# Side-chain requirements of a minibinder interface with TnpV

Target, the TnpV protein from Gemmiger (possibly a single domain of it): MDMTNLNGYLVPKMAMKETHRPPVGRIGLQREKFLQENHSLLYDKMLLDGTLYSDLKQTEQRYWEQVEQTITKLLVSNPAPDKNNDPLGWTAHMNSLQAQAAELAMPIVTSL

Starting design, a 69-residue minibinder: SILYDLFDFFEEAFEEDGEDGYDADELLEEFKEYAKENYPDASEERIEALFALAEEIAIEDGIWKKQSN

Predicted structure:
Amino acid sequence: MDMTNLNGYLVPKMAMKETHRPPVGRIGLQREKFLQENHSLLYDKMLLDGTLYSDLKQTEQRYWEQVEQTITKLLVSNPAPDKNNDPLGWTAHMNSLQAQAAELAMPIVTSL
Amino acid sequence: SILYDLFDFFEEAFEEDGEDGYDADELLEEFKEYAKENYPDASEERIEALFALAEEIAIEDGIWKKQSN
């Protein structure tokens, strides 16, 4: 029987056809680890009542939406150098914006 | 959101072309055409910035592979 990985669980592919759930990404896994280590009773409750996956995916969505909004605002305030004339400067600028946006979005991962 | 549409674009490219078959420059041009219809107010600078971020995430998480040129 063919198996596939769904949110850390092996399930048959036929069951997967009925529920197409994208896997939890890096941010969702970080929230899962945070809940397991710091709020284990809440984590167990969410496992038992079947709400864990949606919580992790909602957290990821809020995180990446915040990152996108922050990068957008930062680009308005601090335009990048021209990518064609200064590709290294462009890359460094984008890396800096990404780091700032990630730092500002990180509290979402640990929010209750 | 632009970033979540980019995640879908990278996932679809992986499903269609495999992990070793996608071309990042081609995918960026495809996404720019998509964005003209769905995000007409988004600057090219913003699209390129978010594309670079999404690609870096795909590479770091190991799910998508950029075609080597």
């Amino acid at each position: 029987m063919d198996m596939t990985n769904l949110n850390g669980y092996l399930v048959p592919k036929m069951a997967m056809k009925e529920t197409h759930r994208p896997p939890v990404g890096r941010i969702g896994l970080q929230r899962e680890k945070f809940l397991q280590e710091n709020h284990s009773l809440l984590y167990d409750k969410m496992l038992l009542d079947g709400t864990l996956y949606s919580d992790l995916k909602q957290t990821e969505q809020r995180y990446w939406e915040q990152v996108e909004q922050t990068i957008t605002k930062l680009l308005v305030s601090n335009p990048a150098p021209d990518k064609n004339n200064d590709p290294l400067g462009w890359t460094a600028h984008m890396n800096s914006l990404q780091a700032q946006a990630a730092e500002l979005a990180m509290p979402i991962v640990t929010s209750l | 959101s632009i970033l979540y549409d980019l995640f879908d674009f990278f996932e679809e490219a992986f499903e269609e072309d495999g992990e070793d078959g996608y071309d990042a420059d081609e995918l960026l041009e495809e996404f720019k055409e998509y964005a003209k219809e769905n995000y007409p107010d988004a600057s090219e600078e913003r699209i390129e910035a978010l594309f670079a971020l999404a690609e870096e995430i795909a590479i770091e998480d190991g799910i998508w592979k950029k075609q080597s040129n």

The starting design lay against a largely helical face of the target. At the binder's amino terminus, Ser1 and the backbones of Ile2 and Leu3 hydrogen-bonded to the target's Glu68, while Leu3, Tyr4 and Phe7 of helix 1 gathered around the target's Trp64. The binder's helix 3 ran from the target's Leu75 and Thr72, past Trp90, Met94 and Gln98, to Trp64 and Arg26.

All structures and effects on binding described here came from computation, with no experimental measurement. Each trial mutated the current lead, the best design up to that point, and was compared with it.

## Helix 3 and the amino terminus of the binder

In trial 1, L3Y + L53V gave a far poorer predicted binder. The binder's Leu3 had rested on the target's Trp64, and its Leu53, in helix 3, on the target's Gln98. The variant had no reliable pose. Tyrosine may have been too bulky, or valine too short and ill-suited to a helix.

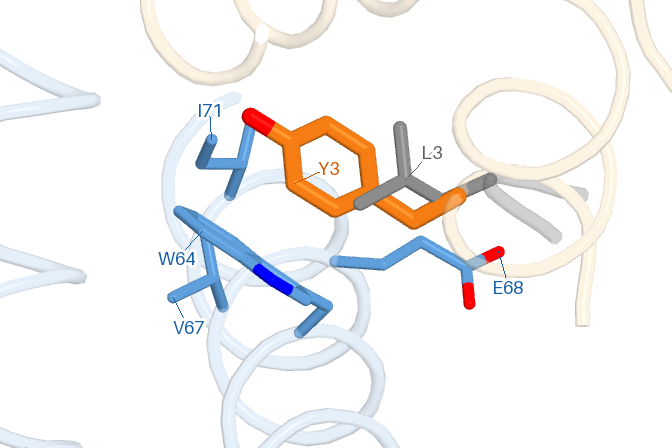
L3Y near target residues Trp64, Val67, Glu68 and Ile71, with the old side chain in gray, the new one in orange and the target's residues in blue. In every panel, a dashed line is a polar contact in that particular model; the description keeps to bonds found in a majority of the models.

In trial 2, L53A + D61E ranked worse. The binder's Ala53 still touched the target's Gln98, and Glu61 preserved the salt bridge that Asp61 had made with the target's Arg26. The pose shifted, bringing the binder's Leu3 against the target's Val67 and its Ala52 against Met94. These additions evidently did not compensate, perhaps because alanine buried less hydrophobic surface than leucine.

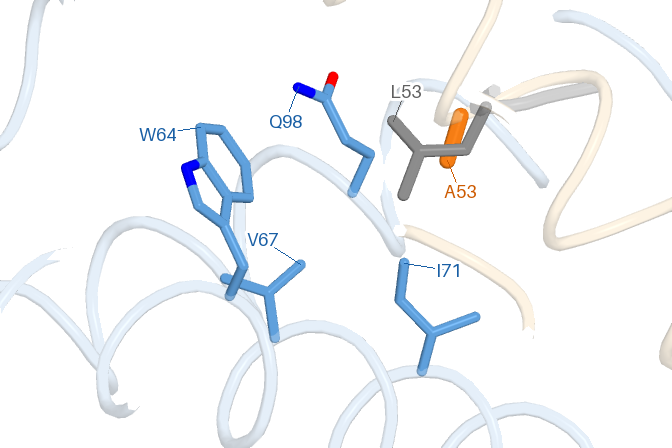
L53A with target residues Trp64, Val67, Ile71 and Gln98.

L50K + D61W, in trial 3, was predicted to bind far worse. Lysine might have complemented the target's Glu68, against which the binder's Leu50 had lain, but it put a charge in place of a hydrophobic side chain. Tryptophan removed the acidic partner of the target's Arg26. No convincing complex emerged, and either mutation could have been responsible.

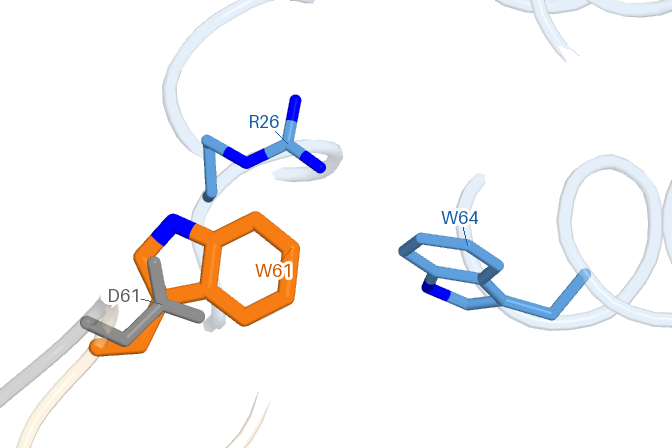
D61W, laid onto the earlier design's pose, with target residues Arg26 and Trp64.

Trial 4 introduced I2Y + R46Q and ranked far worse, leaving the binder's placement uncertain. Its Ile2 had bonded to the target's Glu68 through the backbone, which tyrosine could in principle also do. Its Arg46, in helix 3, had lain against the target's Thr72, and the shorter, neutral glutamine may have been an inadequate substitute.

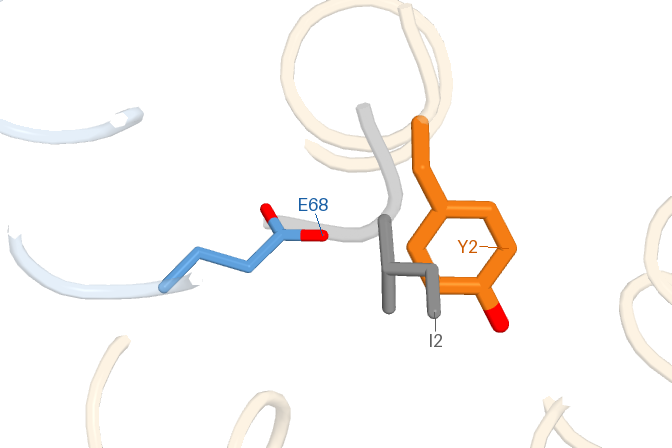
I2Y, laid onto the earlier design's pose, with the target's Glu68.

R46E + E56P made a far poorer predicted binder in trial 5, again without a dependable pose. The binder's charge was reversed beside the target's Thr72, not far from the acidic Glu68. The binder's Glu56 had only grazed the target's Asn95 and Gln98, but proline lacks a backbone amide hydrogen and could have disrupted helix 3.

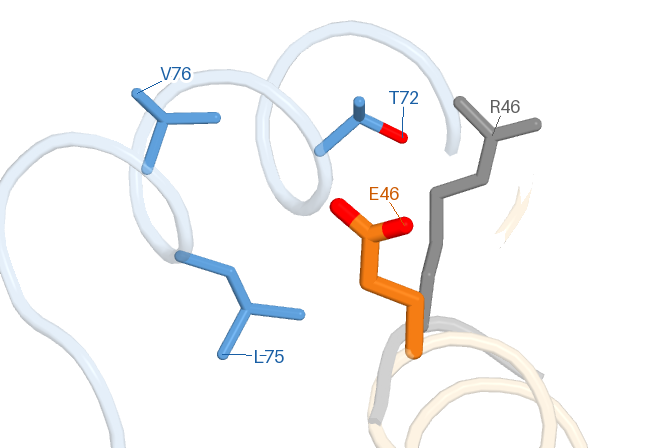
R46E, laid onto the earlier design's pose, with target residues Thr72, Leu75 and Val76.

In trial 6, A49E + D61N was predicted to bind far worse. The binder's small Ala49 had sat against the target's Met94, in hydrophobic surroundings probably unsuited to a carboxylate. Asparagine kept the size of the binder's Asp61 but not its charge pairing with the target's Arg26. The pose was unresolved, and the starting design remained the current lead.

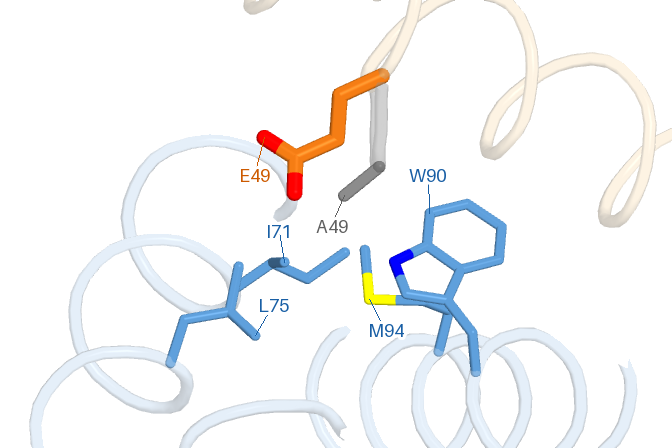
A49E with target residues Ile71, Leu75, Trp90 and Met94.

## The binder's helices and carboxy-terminal tail

In trial 7, E12D + Y34F ranked better and became the current lead. Neither position, in the binder's helices 1 and 2 respectively, touched the target consistently before or after mutation, so the contacts did not explain the gain. Shortening an acid and removing a hydroxyl may have acted through the binder's own fold.

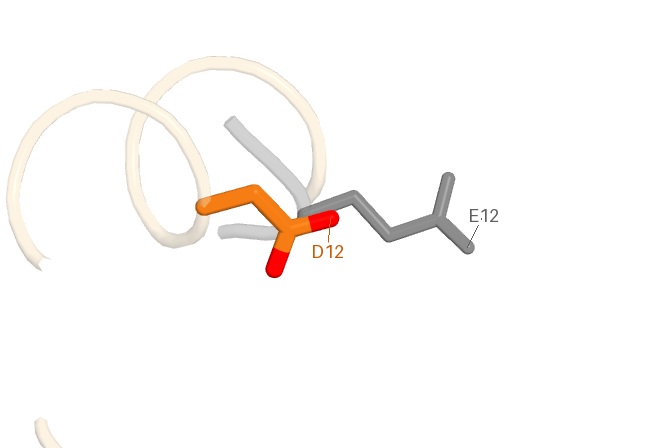
E12D, with no target residue close enough to be drawn.

L3T + Y4I, in trial 8, ranked far worse and could not be placed with confidence. The binder's Leu3 had contacted the target's Trp64 and Glu68, and its Tyr4 had covered Gln61 and Trp64. Both replacements were beta-branched and shorter, which plausibly reduced coverage of the target's indole ring and disturbed the start of helix 1.

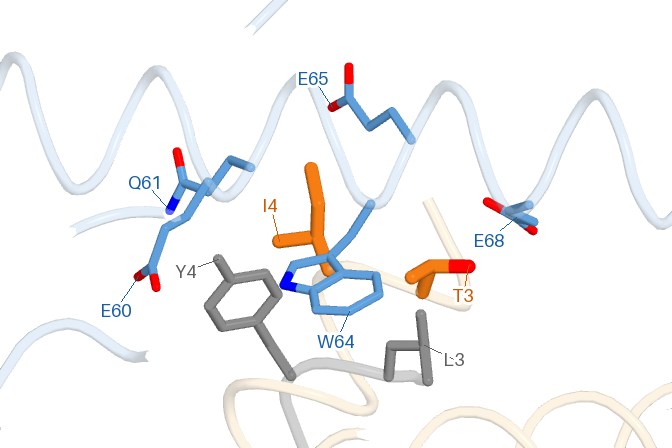
L3T + Y4I with target residues Glu60, Gln61, Trp64, Glu65 and Glu68.

Trial 9, R46H + L53H, produced a far poorer predicted binder with no settled pose. Histidine offered neither the reach and dependable charge of the binder's Arg46 at the target's Thr72, nor the aliphatic surface of its Leu53 at the target's Gln98. Either loss could have mattered.

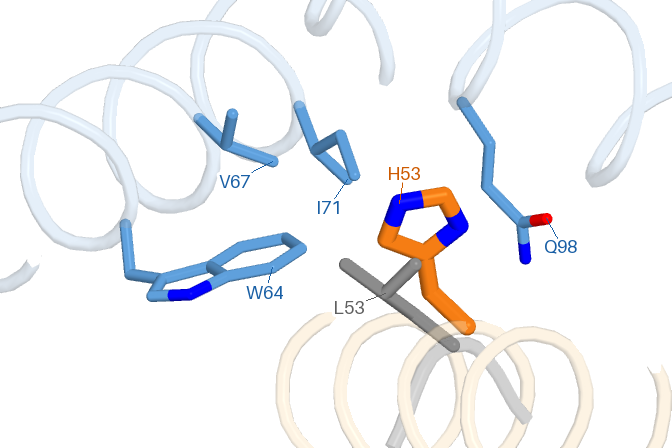
L53H, laid onto the earlier design's pose, with target residues Trp64, Val67, Ile71 and Gln98.

In trial 10, I57L + K65Y was predicted to bind far worse. The binder's Ile57 had leaned on the target's Trp64 from helix 3, whereas Lys65, in the tail, had merely brushed the target's Pro23. No reliable pose resulted. Leucine retained hydrophobicity, so the fit to Trp64 may have depended on exact shape, although the new tyrosine could equally have interfered.

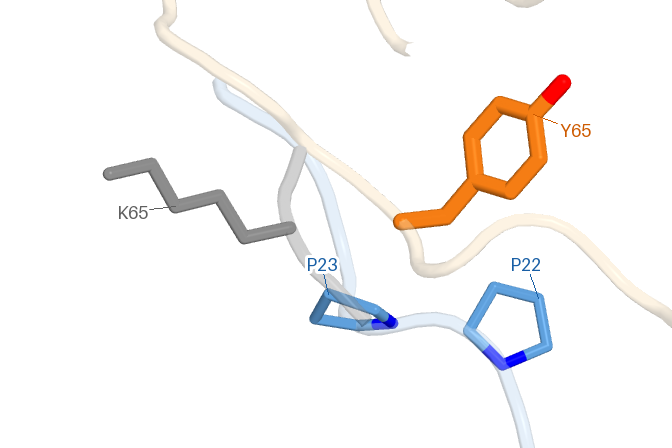
K65Y, laid onto the earlier design's pose, with target residues Pro22 and Pro23.

E45T + R46W ranked far worse in trial 11. The binder's Glu45 had lain on the target's Leu75 and hydrogen-bonded to the backbone of Ala80, next to the contact between the binder's Arg46 and the target's Thr72. The variant's position was uncertain. Tryptophan, rigid and uncharged, may have fitted poorly where a flexible cation had been.

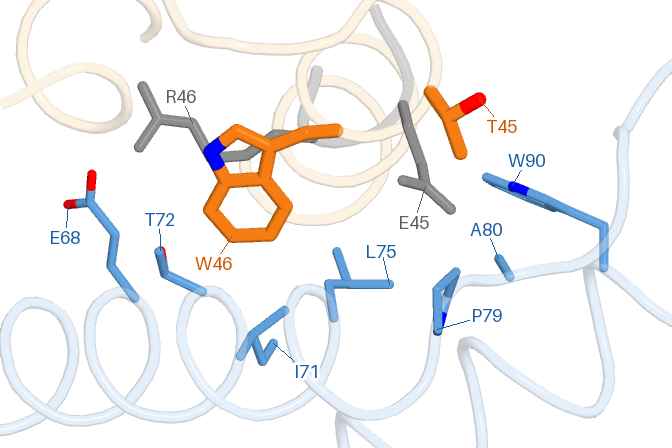
E45T + R46W with target residues Glu68, Ile71, Thr72, Leu75, Pro79, Ala80 and Trp90.

In trial 12, L50G + K66Y was a far poorer predicted binder and lacked a credible pose. Glycine removed the side chain that the binder's Leu50 had presented to the target's Glu68 and Ile71, and probably loosened helix 3. The tail residue Lys66 had only skimmed the target's His20, making its replacement the less obvious cause.

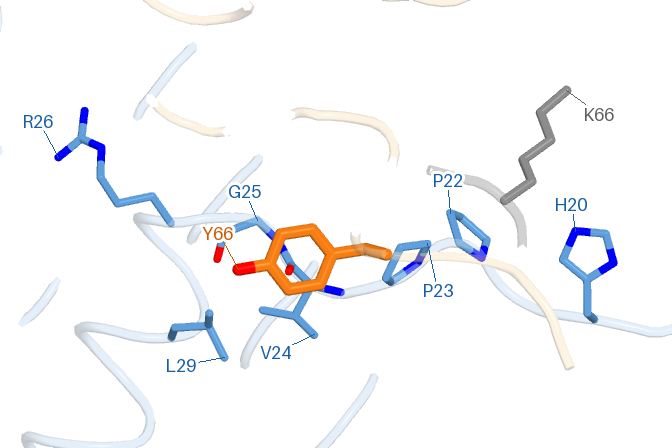
K66Y, laid onto the earlier design's pose, with target residues His20, Pro22, Pro23, Val24, Gly25, Arg26 and Leu29.

Trial 13 combined F7V + D61V and was predicted to bind far worse. One valine replaced the aromatic ring that the binder's Phe7 had set against the target's Trp64, and the other removed the salt bridge from the binder's Asp61 to the target's Arg26. With no well-defined complex, the two losses could not be separated.

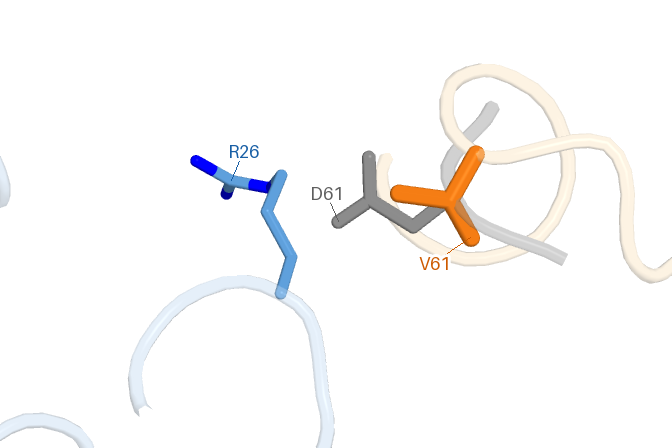
D61V, laid onto the earlier design's pose, with the target's Arg26.

I2L + Y4D, in trial 14, ranked far worse, and its pose was likewise unreliable. Leucine should have been able to keep the backbone bond from the binder's position 2 to the target's Glu68. Aspartate seemed the likelier problem, since it exchanged the ring covering the target's Gln61 and Trp64 for a negative charge near several target glutamates.

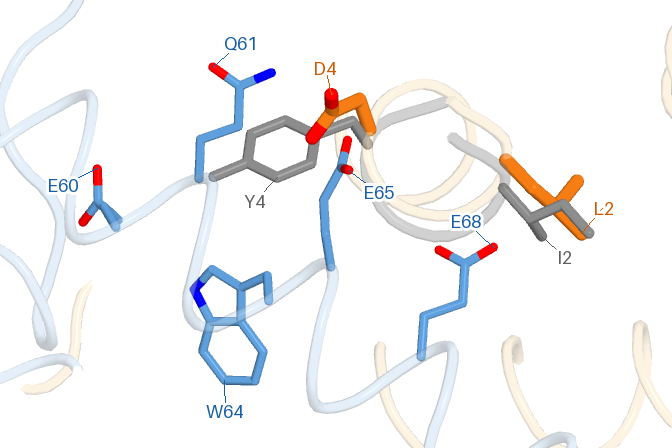
I2L + Y4D with target residues Glu60, Gln61, Trp64, Glu65 and Glu68.

## Helices 1 and 3 at the margins of the site

In trial 15, E11D + E45P gave a better predicted binder, which became the current lead. The binder's Glu11, in helix 1, had made no persistent target contact. Asp11 hydrogen-bonded to the target's Thr19 and His20, including the His20 backbone, and lay against Thr19 and Arg21. Its shorter side chain may have held the carboxylate at a suitable distance from this loop. The binder's Pro45 gave up the bond to the target's Ala80 and scarcely reached Leu75, but proline is often tolerated near the start of a helix.

The pose also shifted. The binder's Phe14 and Glu15 met the target's His20, and its Arg46 formed a salt bridge with the target's Glu68, while its Asp61 lost the bridge to Arg26. Neither mutation could be credited alone.

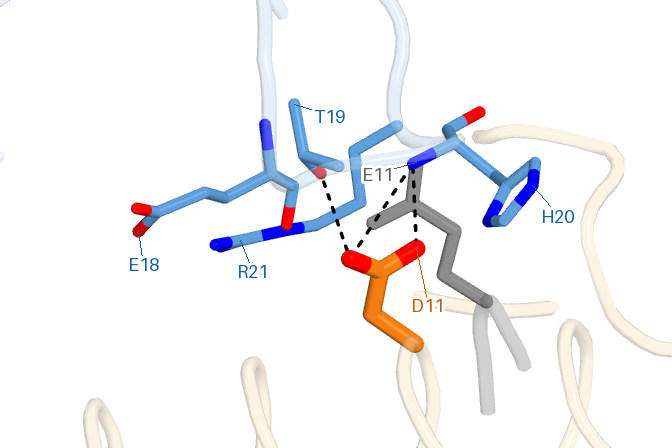
E11D with target residues Glu18, Thr19, His20 and Arg21.

F9A + E56L, in trial 16, was predicted to bind far worse. The binder's Glu56 had hardly contacted the target's Gln98, and Leu56 instead met the target's Trp90, in a different pose. Position 9 of the binder had no lasting target contact in either form, so removing its ring may have weakened the binder's own packing.

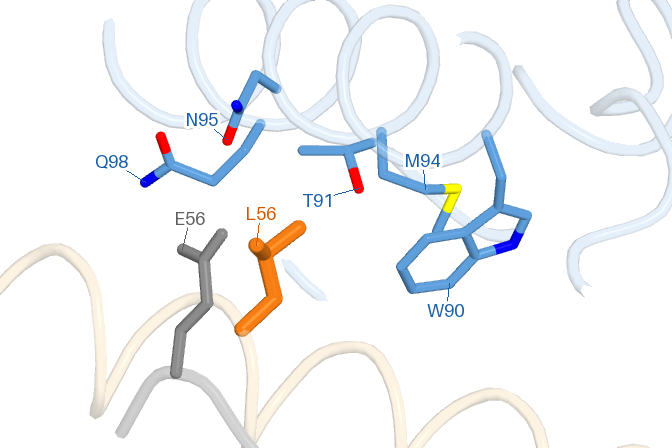
E56L with target residues Trp90, Thr91, Met94, Asn95 and Gln98.

In trial 17, D11R + E56A ranked worse. The binder's Arg11 retained none of the contacts of Asp11 with the target's loop, and Ala56 lost the marginal contact with the target's Gln98. As the pose shifted, the binder's Phe14 and Glu15 left the target's His20, and its Asp61 left Pro22. A long cation was probably ill-matched to a loop bearing hydrogen-bond donors and Arg21, although the alanine may have contributed.

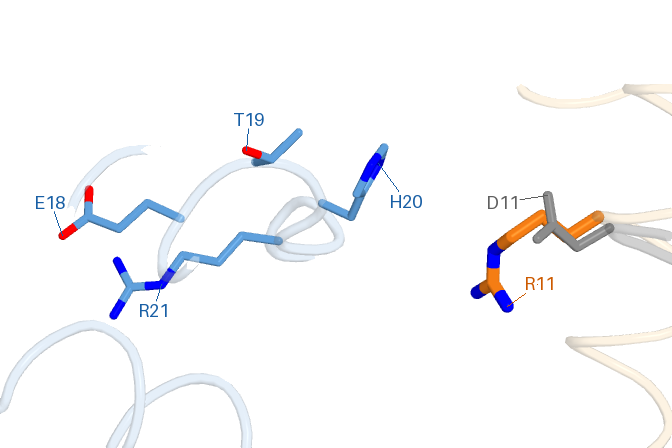
D11R with target residues Glu18, Thr19, His20 and Arg21.

R46L + D61H was a far poorer predicted binder in trial 18, with no trustworthy pose. Leucine could reproduce neither the salt bridge from the binder's Arg46 to the target's Glu68 nor its hydrogen bond to Thr72. The binder's Asp61 had by then been resting on the target's Pro22, where histidine added bulk.

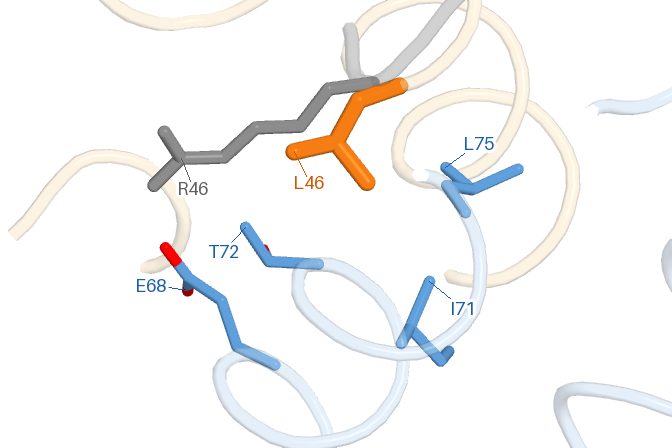
R46L, laid onto the earlier design's pose, with target residues Glu68, Ile71, Thr72 and Leu75.

## The interface as a whole

The best design came from trial 15 and carried E11D + E12D + Y34F + E45P. It ranked far better than the starting design, and its interface was predicted with confidence.

Final sequence: SILYDLFDFFDDAFEEDGEDGYDADELLEEFKEFAKENYPDASEPRIEALFALAEEIAIEDGIWKKQSN

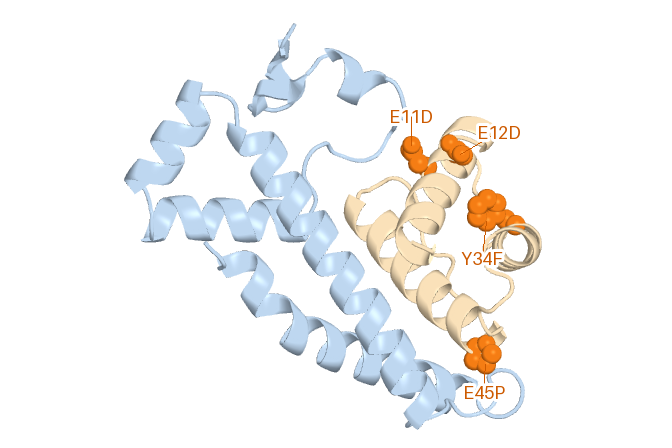
The whole final complex, with the target in pale blue, the binder in pale orange and the side chains that differed from the start as orange spheres.

Because mutations came in pairs, preferences at single positions remained inferences. The predictions favored hydrophobic coverage of the target's Trp64 by the binder's Leu3, Phe7, Leu53 and Ile57, with Tyr4 beside the target's Gln61. They favored meeting the target's Glu68 with the binder's amino-terminal hydrogen-bond donors, Leu50 and a long cation, Arg46, which also bonded to the target's Thr72. Small alanines at binder positions 49 and 52 fitted against the target's Met94 and Trp90.

At the target's loop from Thr19 to Arg21, the predictions favored a short acid at binder position 11, supported by Phe14, Glu15 and Ile63. The target's Arg26 also had an acidic partner, although that role had passed from the binder's Asp61 to Glu60.

The changes to avoid in the binder, on the same computed evidence, were smaller or reshaped side chains around the target's Trp64, any tested replacement of Arg46 or Asp61, charge at positions 4, 49 or 50, arginine at position 11, loss of the Phe9 ring, and glycine or proline in the middle of helix 3.